The target is an S-adenosyl-L-methionine-dependent methyltransferase from Cyanophyceae, possibly one domain of the full protein.

Target sequence: MIRSPEQFVYYSAYLMAAIRAQETERRDRLFSDPFAAQLAGKEAMALLDKQVTSQDKDFVAIRTRMFDDLVLKHAPAIKQVVILASGMDTRAFRLSLPKDLQLYEIDYEEILDAKNAILAEVSPKCQRHAIAADLTKLWTPRLFAAGYDSHSPSIWLLEGLLMYLNETDAHTLLQTVSRMTAPGSQIGLDLVNRKAAIDNDPYRAYFRSGVDIPEVVLSDYGWTTKVFQPGDEGASFGRCKTPPPPRDNPDISRAFIVHATKES

Starting nanobody, numbered sequentially along the chain: QVQLQESGGGLVQPGGSLRLSCAASGSLDSFIFVGWYRQDPGKGRELVALIFVIGITDYAGSVKGRFTISRDNAKNTVYLEMSSLKPEDTAVYYCNAGRFSFLFYLEHFWGQGTQVTVSS

Backbone model:
């Protein structure tokens, strides 16, 4: 039996950690992640420049910073954070978070066990819960069992996730999150347009969906959005030198970084 | 532009061995994985074996223990050593490589295929 999608997902999580480690070494860094190099390991660090362009490294740095800022802005008032497909994320360990904040990381058991083993001697800045689950199956009972309260506002991160789901699974996930999220809650997510999904993988082996108008799609799930492309005001930080492509041209591949607020 | 060139196919008797080669036009380290697929007429391609850039290998259950995938970075070449060949291994074998492209999407490259025939 071939397990290539799962092994690819695991490798990409280590590669994302390598990007954060390289960002941390820059004088002009957008964030600092002192745990990233250890999580990435020597192989991912050695292969980073052979496999990842400087443009994509800058995109990851911008996205990380924008979602760090979202969490830090709202965490004093909102006491719950949920990170779906957390991979090698370290926000629970590196962000200046209130000690009583409840932070839930959801991913496959193997990746969470690997992260927990590497960070075994590091104390989280908040109350961290690592929850093993498959997001394409019934996962929400484990989140509620860990203490999540759907009647209180929460912050959600869906980082590097939705484009790997087919349209049905992406819809189901967004609907599920919407149904368990109180008004005033915040979500950070990224998307690619349909052109980017089709052009890069026409056999849809790994990237399976794209969205042309995130504002419309997310409004159907109750979210009022701020949609950025890398290079927009608030989504550049002096790191993106390419102007964002025009929003109204579906034939140009693009990424979206989205902050959104749940309506009442 | 990435090109993949397969070689080493041919006719072999049951129980025999073949070595397939896939020569890449660029560094193998730029690929996340390189692998072999095979295709019967009128069917889709099925994965036979993968080798990831970090050295992890994966095999279809039907070939595990009989086939070995390996890479030679100095020659930019991936090999499939096939042993204990069976008539059901008869297929066109395609080399496939994947690498990151825009926003970490996978870009796939395919060779033109090489015929393996195991006479019964």
């Amino acid at each position: 039996m071939i397990r290539s999608p799962e092994q690819f997902v695991y490798y990409s999580a280590y590669l994302m950690a390598a990007i954060r480690a390289q960002e941390t070494e820059r004088r002009d860094r957008l964030f600092s992640d002192p745990f990233a190099a250890q999580l990435a390991g020597k192989e991912a660090m050695a292969l980073l420049d052979k496999q990842v362009t400087s443009q994509d490294k800058d995109f990851v740095a911008i996205r990380t910073r924008m979602f760090d800022d979202l969490v830090l802005k709202h965490a004093p008032a909102i006491k719950q954070v949920v990170i779906l497909a957390s991979g090698m994320d370290t926000r629970a360990f590196r962000l200046s978070l209130p000690k009583d904040l409840q932070l839930y990381e959801i991913d496959y058991e193997e990746i969470l066990d690997a992260k927990n083993a590497i960070l075994a001697e590091v104390s989280p800045k908040c109350q961290r819960h690592a929850i093993a689950a498959d997001l394409t199956k019934l996962w929400t009972p484990r989140l509620f069992a860990a203490g999540y309260d759907s009647h209180s506002p929460s912050i959600w991160l869906l980082e590097g996730l939705l484009m790997y789901l087919n349209e049905t699974d992406a819809h189901t996930l967004l609907q599920t999150v919407s149904r368990m999220t109180a008004p005033g809650s915040q979500i950070g997510l990224d998307l690619v347009n349909r052109k980017a999904a089709i052009d890069n993988d026409p056999y849809r082996a790994y990237f399976r969906s794209g969205v042309d108008i995130p504002e419309v799609v997310l409004s159907d799930y109750g979210w009022t959005t701020k949609v950025f492309q890398p290079g927009d005001e608030g989504a550049s930080f002096g790191r993106c030198k390419t102007p964002p492509p025009p929003r109204d041209n579906p034939d140009i591949s693009r990424a979206f970084i989205v902050h959104a607020t749940k309506e009442s | 532009q990435v090109q993949l060139q397969e070689s080493g196919g041919g006719l072999v008797q049951p129980g025999g061995s073949l070595r397939l080669s896939c020569a890449a036009s660029g560094s193998l380290d730029s690929f996340i994985f390189v692998g072999w697929y095979r295709q019967d007429p009128g069917k889709g391609r099925e994965l036979v074996a993968l080798i990831f850039v970090i050295g992890i290998t994966d095999y279809a259950g039907s070939v595990k223990g009989r086939f070995t995938i390996s890479r030679d970075n100095a020659k930019n070449t991936v090999y499939l050593e096939m042993s204990s060949l069976k008539p059901e291994d008869t297929a066109v074998y395609y080399c496939n490589a994947g690498r990151f492209s825009f926003l970490f999407y996978l870009e796939h490259f395919w060779g033109q295929g090489t015929q393996v025939t195991v006479s019964s």

Every complex here is modelled, and every binding outcome is a prediction drawn from those models rather than a measurement.

## Step 1: Y105F

Y105F in CDR3 gives a better predicted binder. The tyrosine lies against target V192, A196 and F207, and the phenylalanine keeps V192 and A196. These neighbours are nonpolar, so dropping the hydroxyl may spare the cost of burying a polar group. This design becomes the running best.

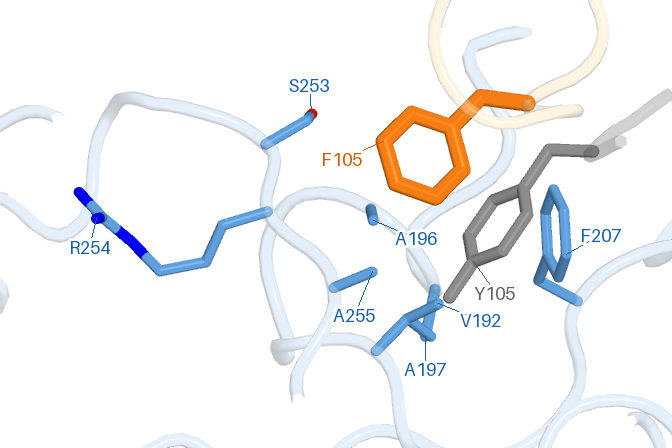
Y105F near target V192, A196 and F207, with the old side chain gray, the new one orange and target residues blue. Throughout, dashed lines are the polar contacts of just the one model drawn; the discussion ignores those that don't recur across predictions.

## Step 2: L106F

With L106F, also in CDR3, the design is a poorer predicted binder. The leucine has no consistent contact in the running best, while the phenylalanine reaches target F8 and Y206 and makes a backbone hydrogen bond to target N200. However, binder H108 loses its hydrogen bond to target D201, so fitting the ring may disturb the neighbouring loop. L106 stays.

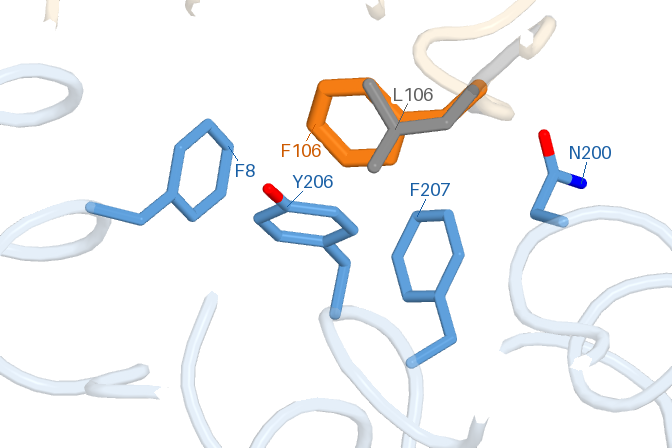
L106F with target F8, N200, Y206 and F207.

## Step 3: F104L

F104L makes a poorer predicted binder. This CDR3 phenylalanine nestles among target M16, I19, V52, D56 and V60. Leucine loses I19 and V60, though it adds a backbone hydrogen bond to D56, and binder D58 gains one to the backbone of target S4. In this setting, those bonds apparently do not repay the looser fit in a mostly hydrophobic pocket. F104 is kept.

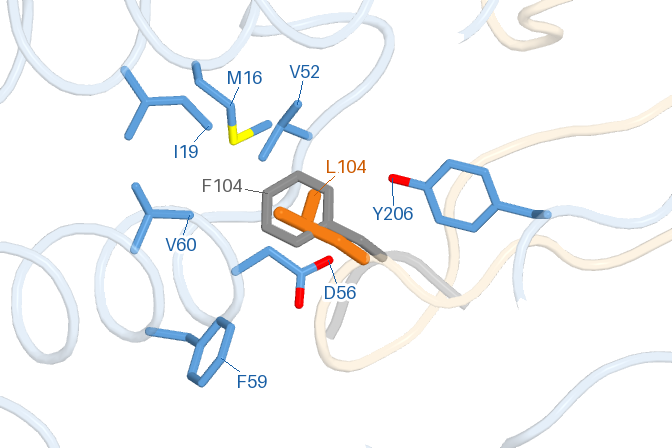
F104L among target M16, I19, V52, D56 and V60.

## Step 4: F100W

Enlarging a CDR3 ring with F100W yields a poorer predicted binder. Phenylalanine touches target F8 and L15, but tryptophan holds only L15, and binder I32 loses target Y11 and Q51. The indole is probably too bulky to sit here without displacing its neighbours. The edit is dropped.

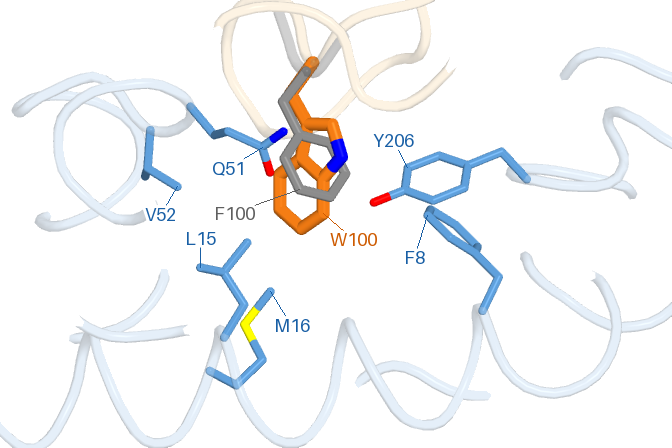
F100W beside target F8, L15 and Q51.

## Step 5: F100V

F100V is a far poorer predicted binder. The model cannot place this nanobody with confidence, so there are no new contacts to compare. A short, branched valine plausibly fails to span target F8 and L15. Together with the tryptophan result, this suggests that size and shape matter here as well as hydrophobicity, and F100 remains.

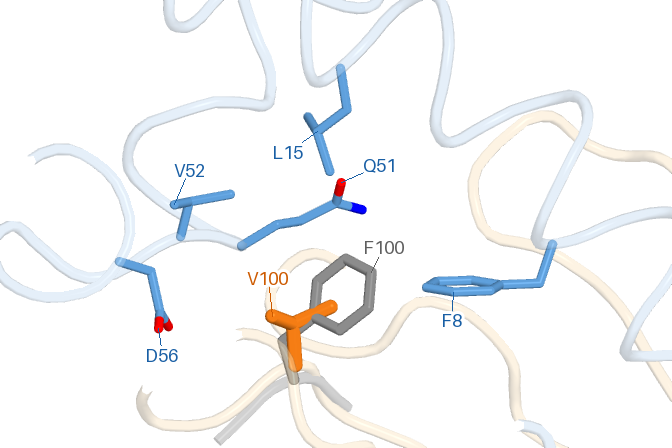
F100V with target F8, L15 and Q51.

## Step 6: I32F/H108F

The pair I32F/H108F comes out as a poorer predicted binder. In CDR1, the new F32 keeps target F8 and Y11 but loses Q51. In CDR3, F108 rests against target N200 and D201 but cannot make the histidine's hydrogen bond to D201. Binder F100 also loses target F8, while binder V53 gains target Q51. Crowding near F8 or the missing polar bond could be responsible, and neither edit is kept.

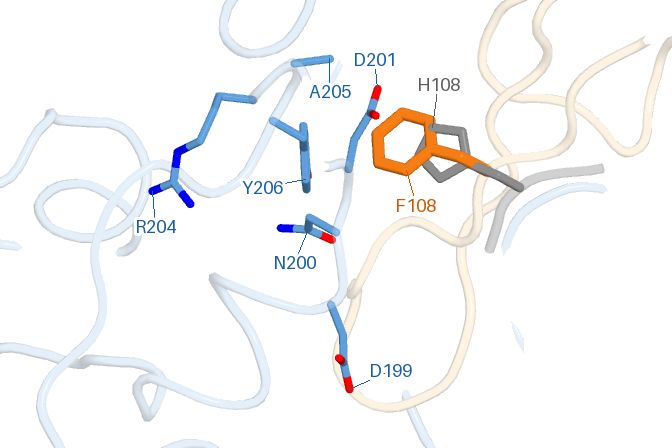
H108F next to target N200 and D201.

## Step 7: I32V/I54F

I32V/I54F produces a better predicted binder. Valine at 32 retains target F8 while giving up Y11 and Q51. In CDR2, I54 touches only target Y11, whereas F54 also reaches target I2, E43 and L47. A broad ring covering more of this helical surface is an attractive explanation, but the edits are not tested separately. Both enter the running best.

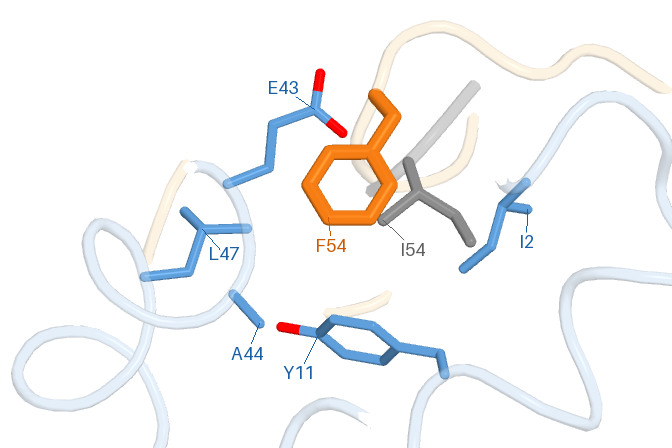
I54F with target I2, Y11, E43 and L47.

## Step 8: F102G

F102G in CDR3 leaves predicted binding about the same. The phenylalanine only grazes target D56, and glycine makes a backbone hydrogen bond to it. The nanobody shifts, with gains that include binder F54 against target A44 and binder F100 against target V52. Among the losses, binder L103 leaves target A255 and binder F104 leaves target V52. These changes may cancel out, and the running best is unchanged.

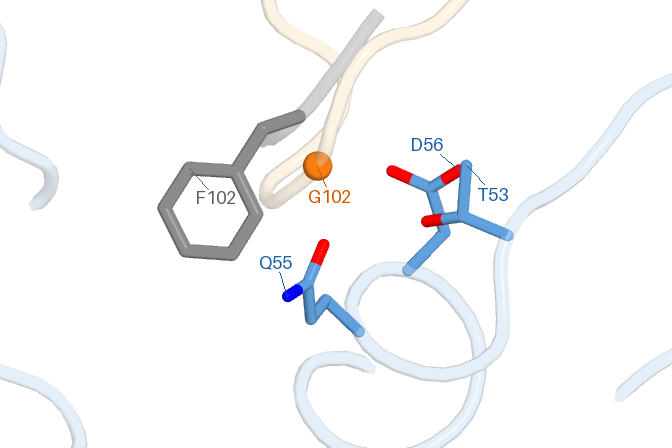
F102G near target T53, Q55 and D56.

## Step 9: D29N/F52R

D29N/F52R results in a far poorer predicted binder, with no reliable placement on the target. Beforehand, CDR1's D29 forms a salt bridge with target K50, touches target L47 and makes a backbone hydrogen bond to target Q51, while CDR2's F52 contacts target F8. Asparagine removes the charge needed for the salt bridge, and arginine puts a charge where a nonpolar ring was. Either could be costly, and both are discarded.

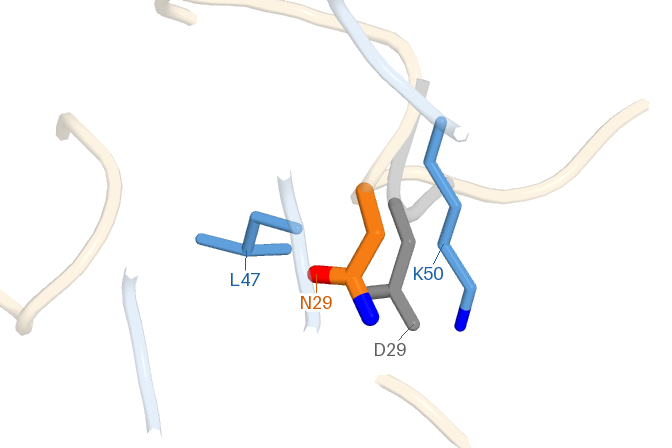
D29N beside target L47 and K50.

## Step 10: V53A/L103A

Trimming two side chains with V53A/L103A leaves a poorer predicted binder. CDR2's V53 sits against target Y11 and L47, which alanine hardly reaches. At 103 in CDR3, alanine preserves the backbone hydrogen bond to target D56 but loses the leucine's contacts with target F59 and A255. Reduced hydrophobic burial may explain the result, though the blame cannot be assigned to one position. Neither edit carries forward.

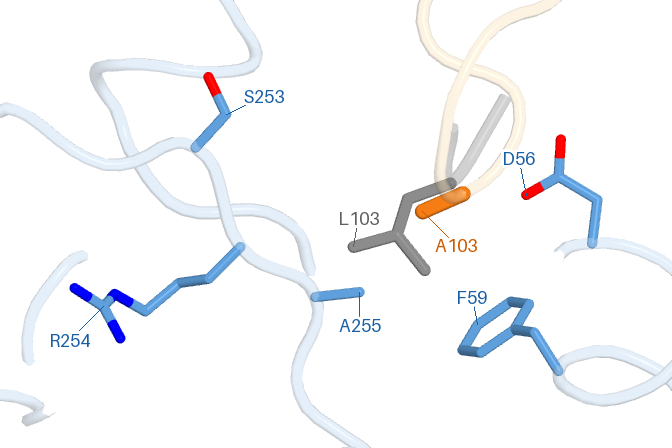
L103A with target D56, F59 and A255.

## Step 11: S30R/V53G

S30R/V53G is a better predicted binder. Position 30 in CDR1 only skims target K50 and Q51, whether serine or arginine, and G53 largely gives up the valine's contacts with target Y11 and L47. The gains appear elsewhere: binder F52 adds target Q7 and Y11, and binder F33 adds target Y206, although binder D58 loses target P5.

Glycine may let CDR2 settle differently, but an effect of the arginine cannot be excluded. Since valine's contacts prove dispensable here, L103A becomes the likelier culprit in step 10. Both new edits join the running best.

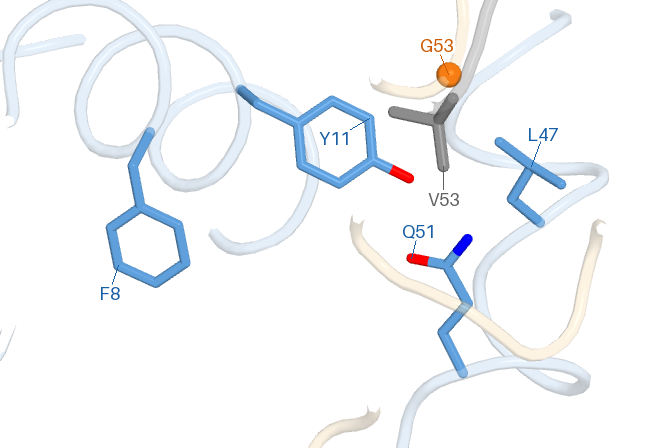
V53G near target F8, Y11, L47 and Q51.

## Step 12: F104L

On the current running best, F104L is neither a better nor a poorer predicted binder. Leucine keeps target M16, D56 and V60 and adds a backbone hydrogen bond to D56, while losing target I19, V52 and F59. Unlike in step 3, it still reaches V60, which may help explain why it is tolerated. With no clear gain, F104 stays.

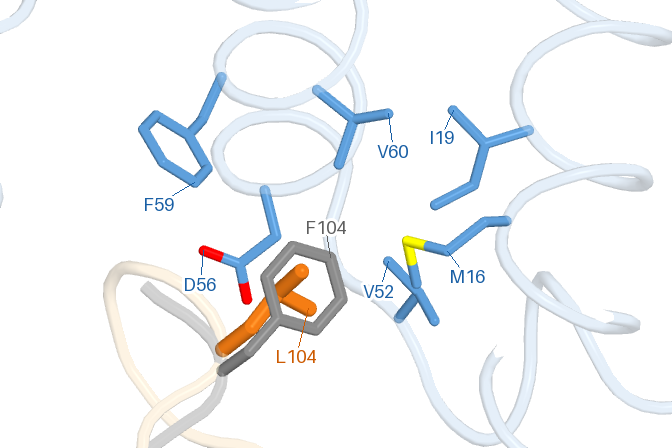
F104L with target M16, I19, D56, F59 and V60.

## Step 13: F52T/F104L

Combining F52T/F104L gives a far poorer predicted binder. L104 makes the same contacts as in step 12, where it is neutral alone, so the evidence points to F52T. Phenylalanine covers target Q7, F8 and Y11, but threonine retains only Y11. Binder I56 also loses target Q7 and Y11, and binder F100 loses target Q51. The ring at 52 seems to seat CDR2 against this helix, which would also fit step 9. The pair is rejected.

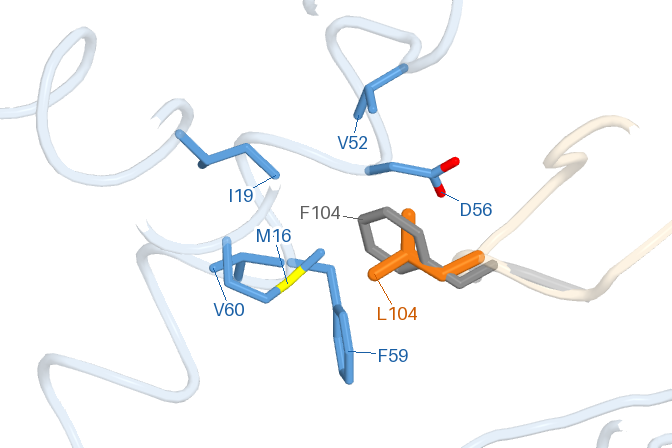
The F104L edit of this pair, among target M16, I19, D56 and V60.

## Step 14: F33P

F33P in CDR1 makes for a far poorer predicted binder. The phenylalanine contacts target Y206, while proline finds no lasting partner and the nanobody shifts. Binder D29 loses target L47, binder V32 trades target F8 for Q51, and binder F31 loses its backbone hydrogen bond to target Q51. Proline restricts the backbone as well as removing the ring, so it may distort CDR1 as a whole. F33 is retained.

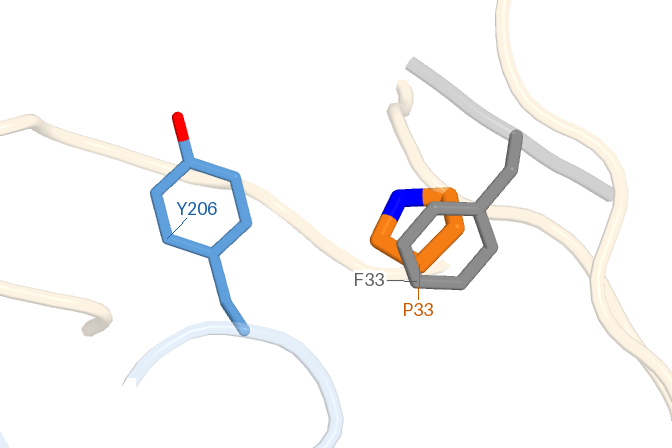
F33P with target Y206.

## Step 15: F102G

This time, F102G gives a better predicted binder. The phenylalanine merely brushes target D56 and S253, and glycine again forms a backbone hydrogen bond to D56. Binder F33 moves from target Y206 to F8, binder L50 takes up target Y206, and the binder's framework L47 meets target A205. Meanwhile, binder F100 loses target Q51 and binder F104 loses target V52.

The running best has acquired S30R/V53G since step 8, so the benefit appears to depend on that background, though the contacts do not show exactly why. The edit is kept.

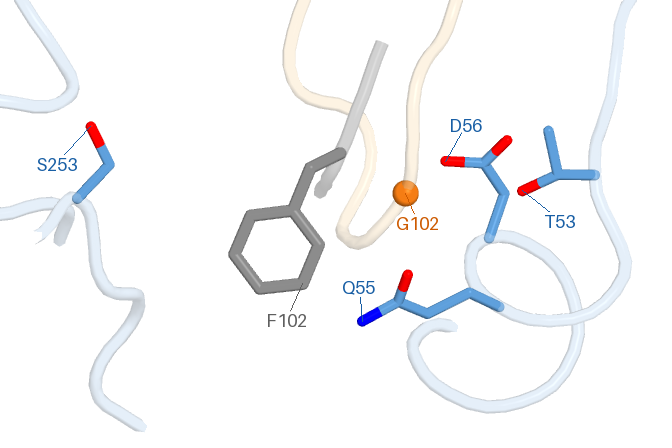
F102G near target T53, Q55, D56 and S253.

## What the target wants

The best design overall carries S30R/I32V/V53G/I54F/F102G/Y105F and is a far better predicted binder than the start, with a confidently modelled interface.

Final sequence: QVQLQESGGGLVQPGGSLRLSCAASGSLDRFVFVGWYRQDPGKGRELVALIFGFGITDYAGSVKGRFTISRDNAKNTVYLEMSSLKPEDTAVYYCNAGRFSGLFFLEHFWGQGTQVTVSS

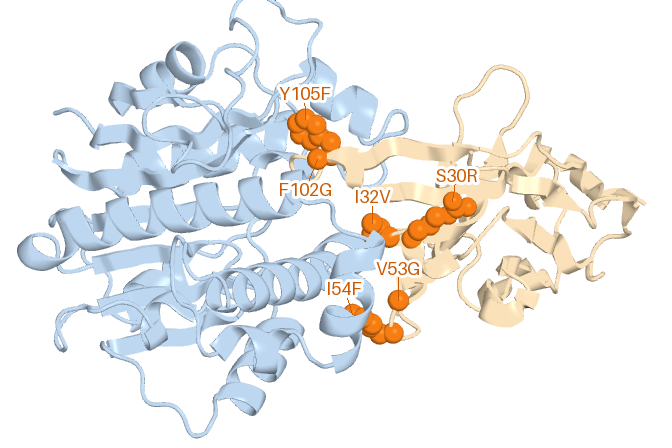
The final complex, with the target pale blue, the binder pale orange and side chains that differ from the start as orange spheres.

The predictions favor aromatic coverage of the target's helix around Q7, F8, Y11 and L15. Binder F52 and F100 appear central, with F33 and F54 alongside them. The small V32 and G53 suit this arrangement, although each arrives as part of a pair.

In CDR3, the models favor glycine at 102 once the other edits are present, with the backbone of binder residues 102 to 104 hydrogen bonding to target D56. Hydrophobic side chains follow: L103 against target F59, F104 in the pocket by target M16, I19 and V60, and F105 by target A196. Leucine at 104 is at best neutral. Binder D29 and H108 are worth preserving for their polar links to target K50 and the N200/D201 loop, though neither is edited alone.

The predictions argue against a small polar residue at binder position 52, valine or tryptophan at 100, proline at 33 and phenylalanine at 106. Added bulk is no guarantee of better predicted binding, especially when it costs a neighbour its contacts.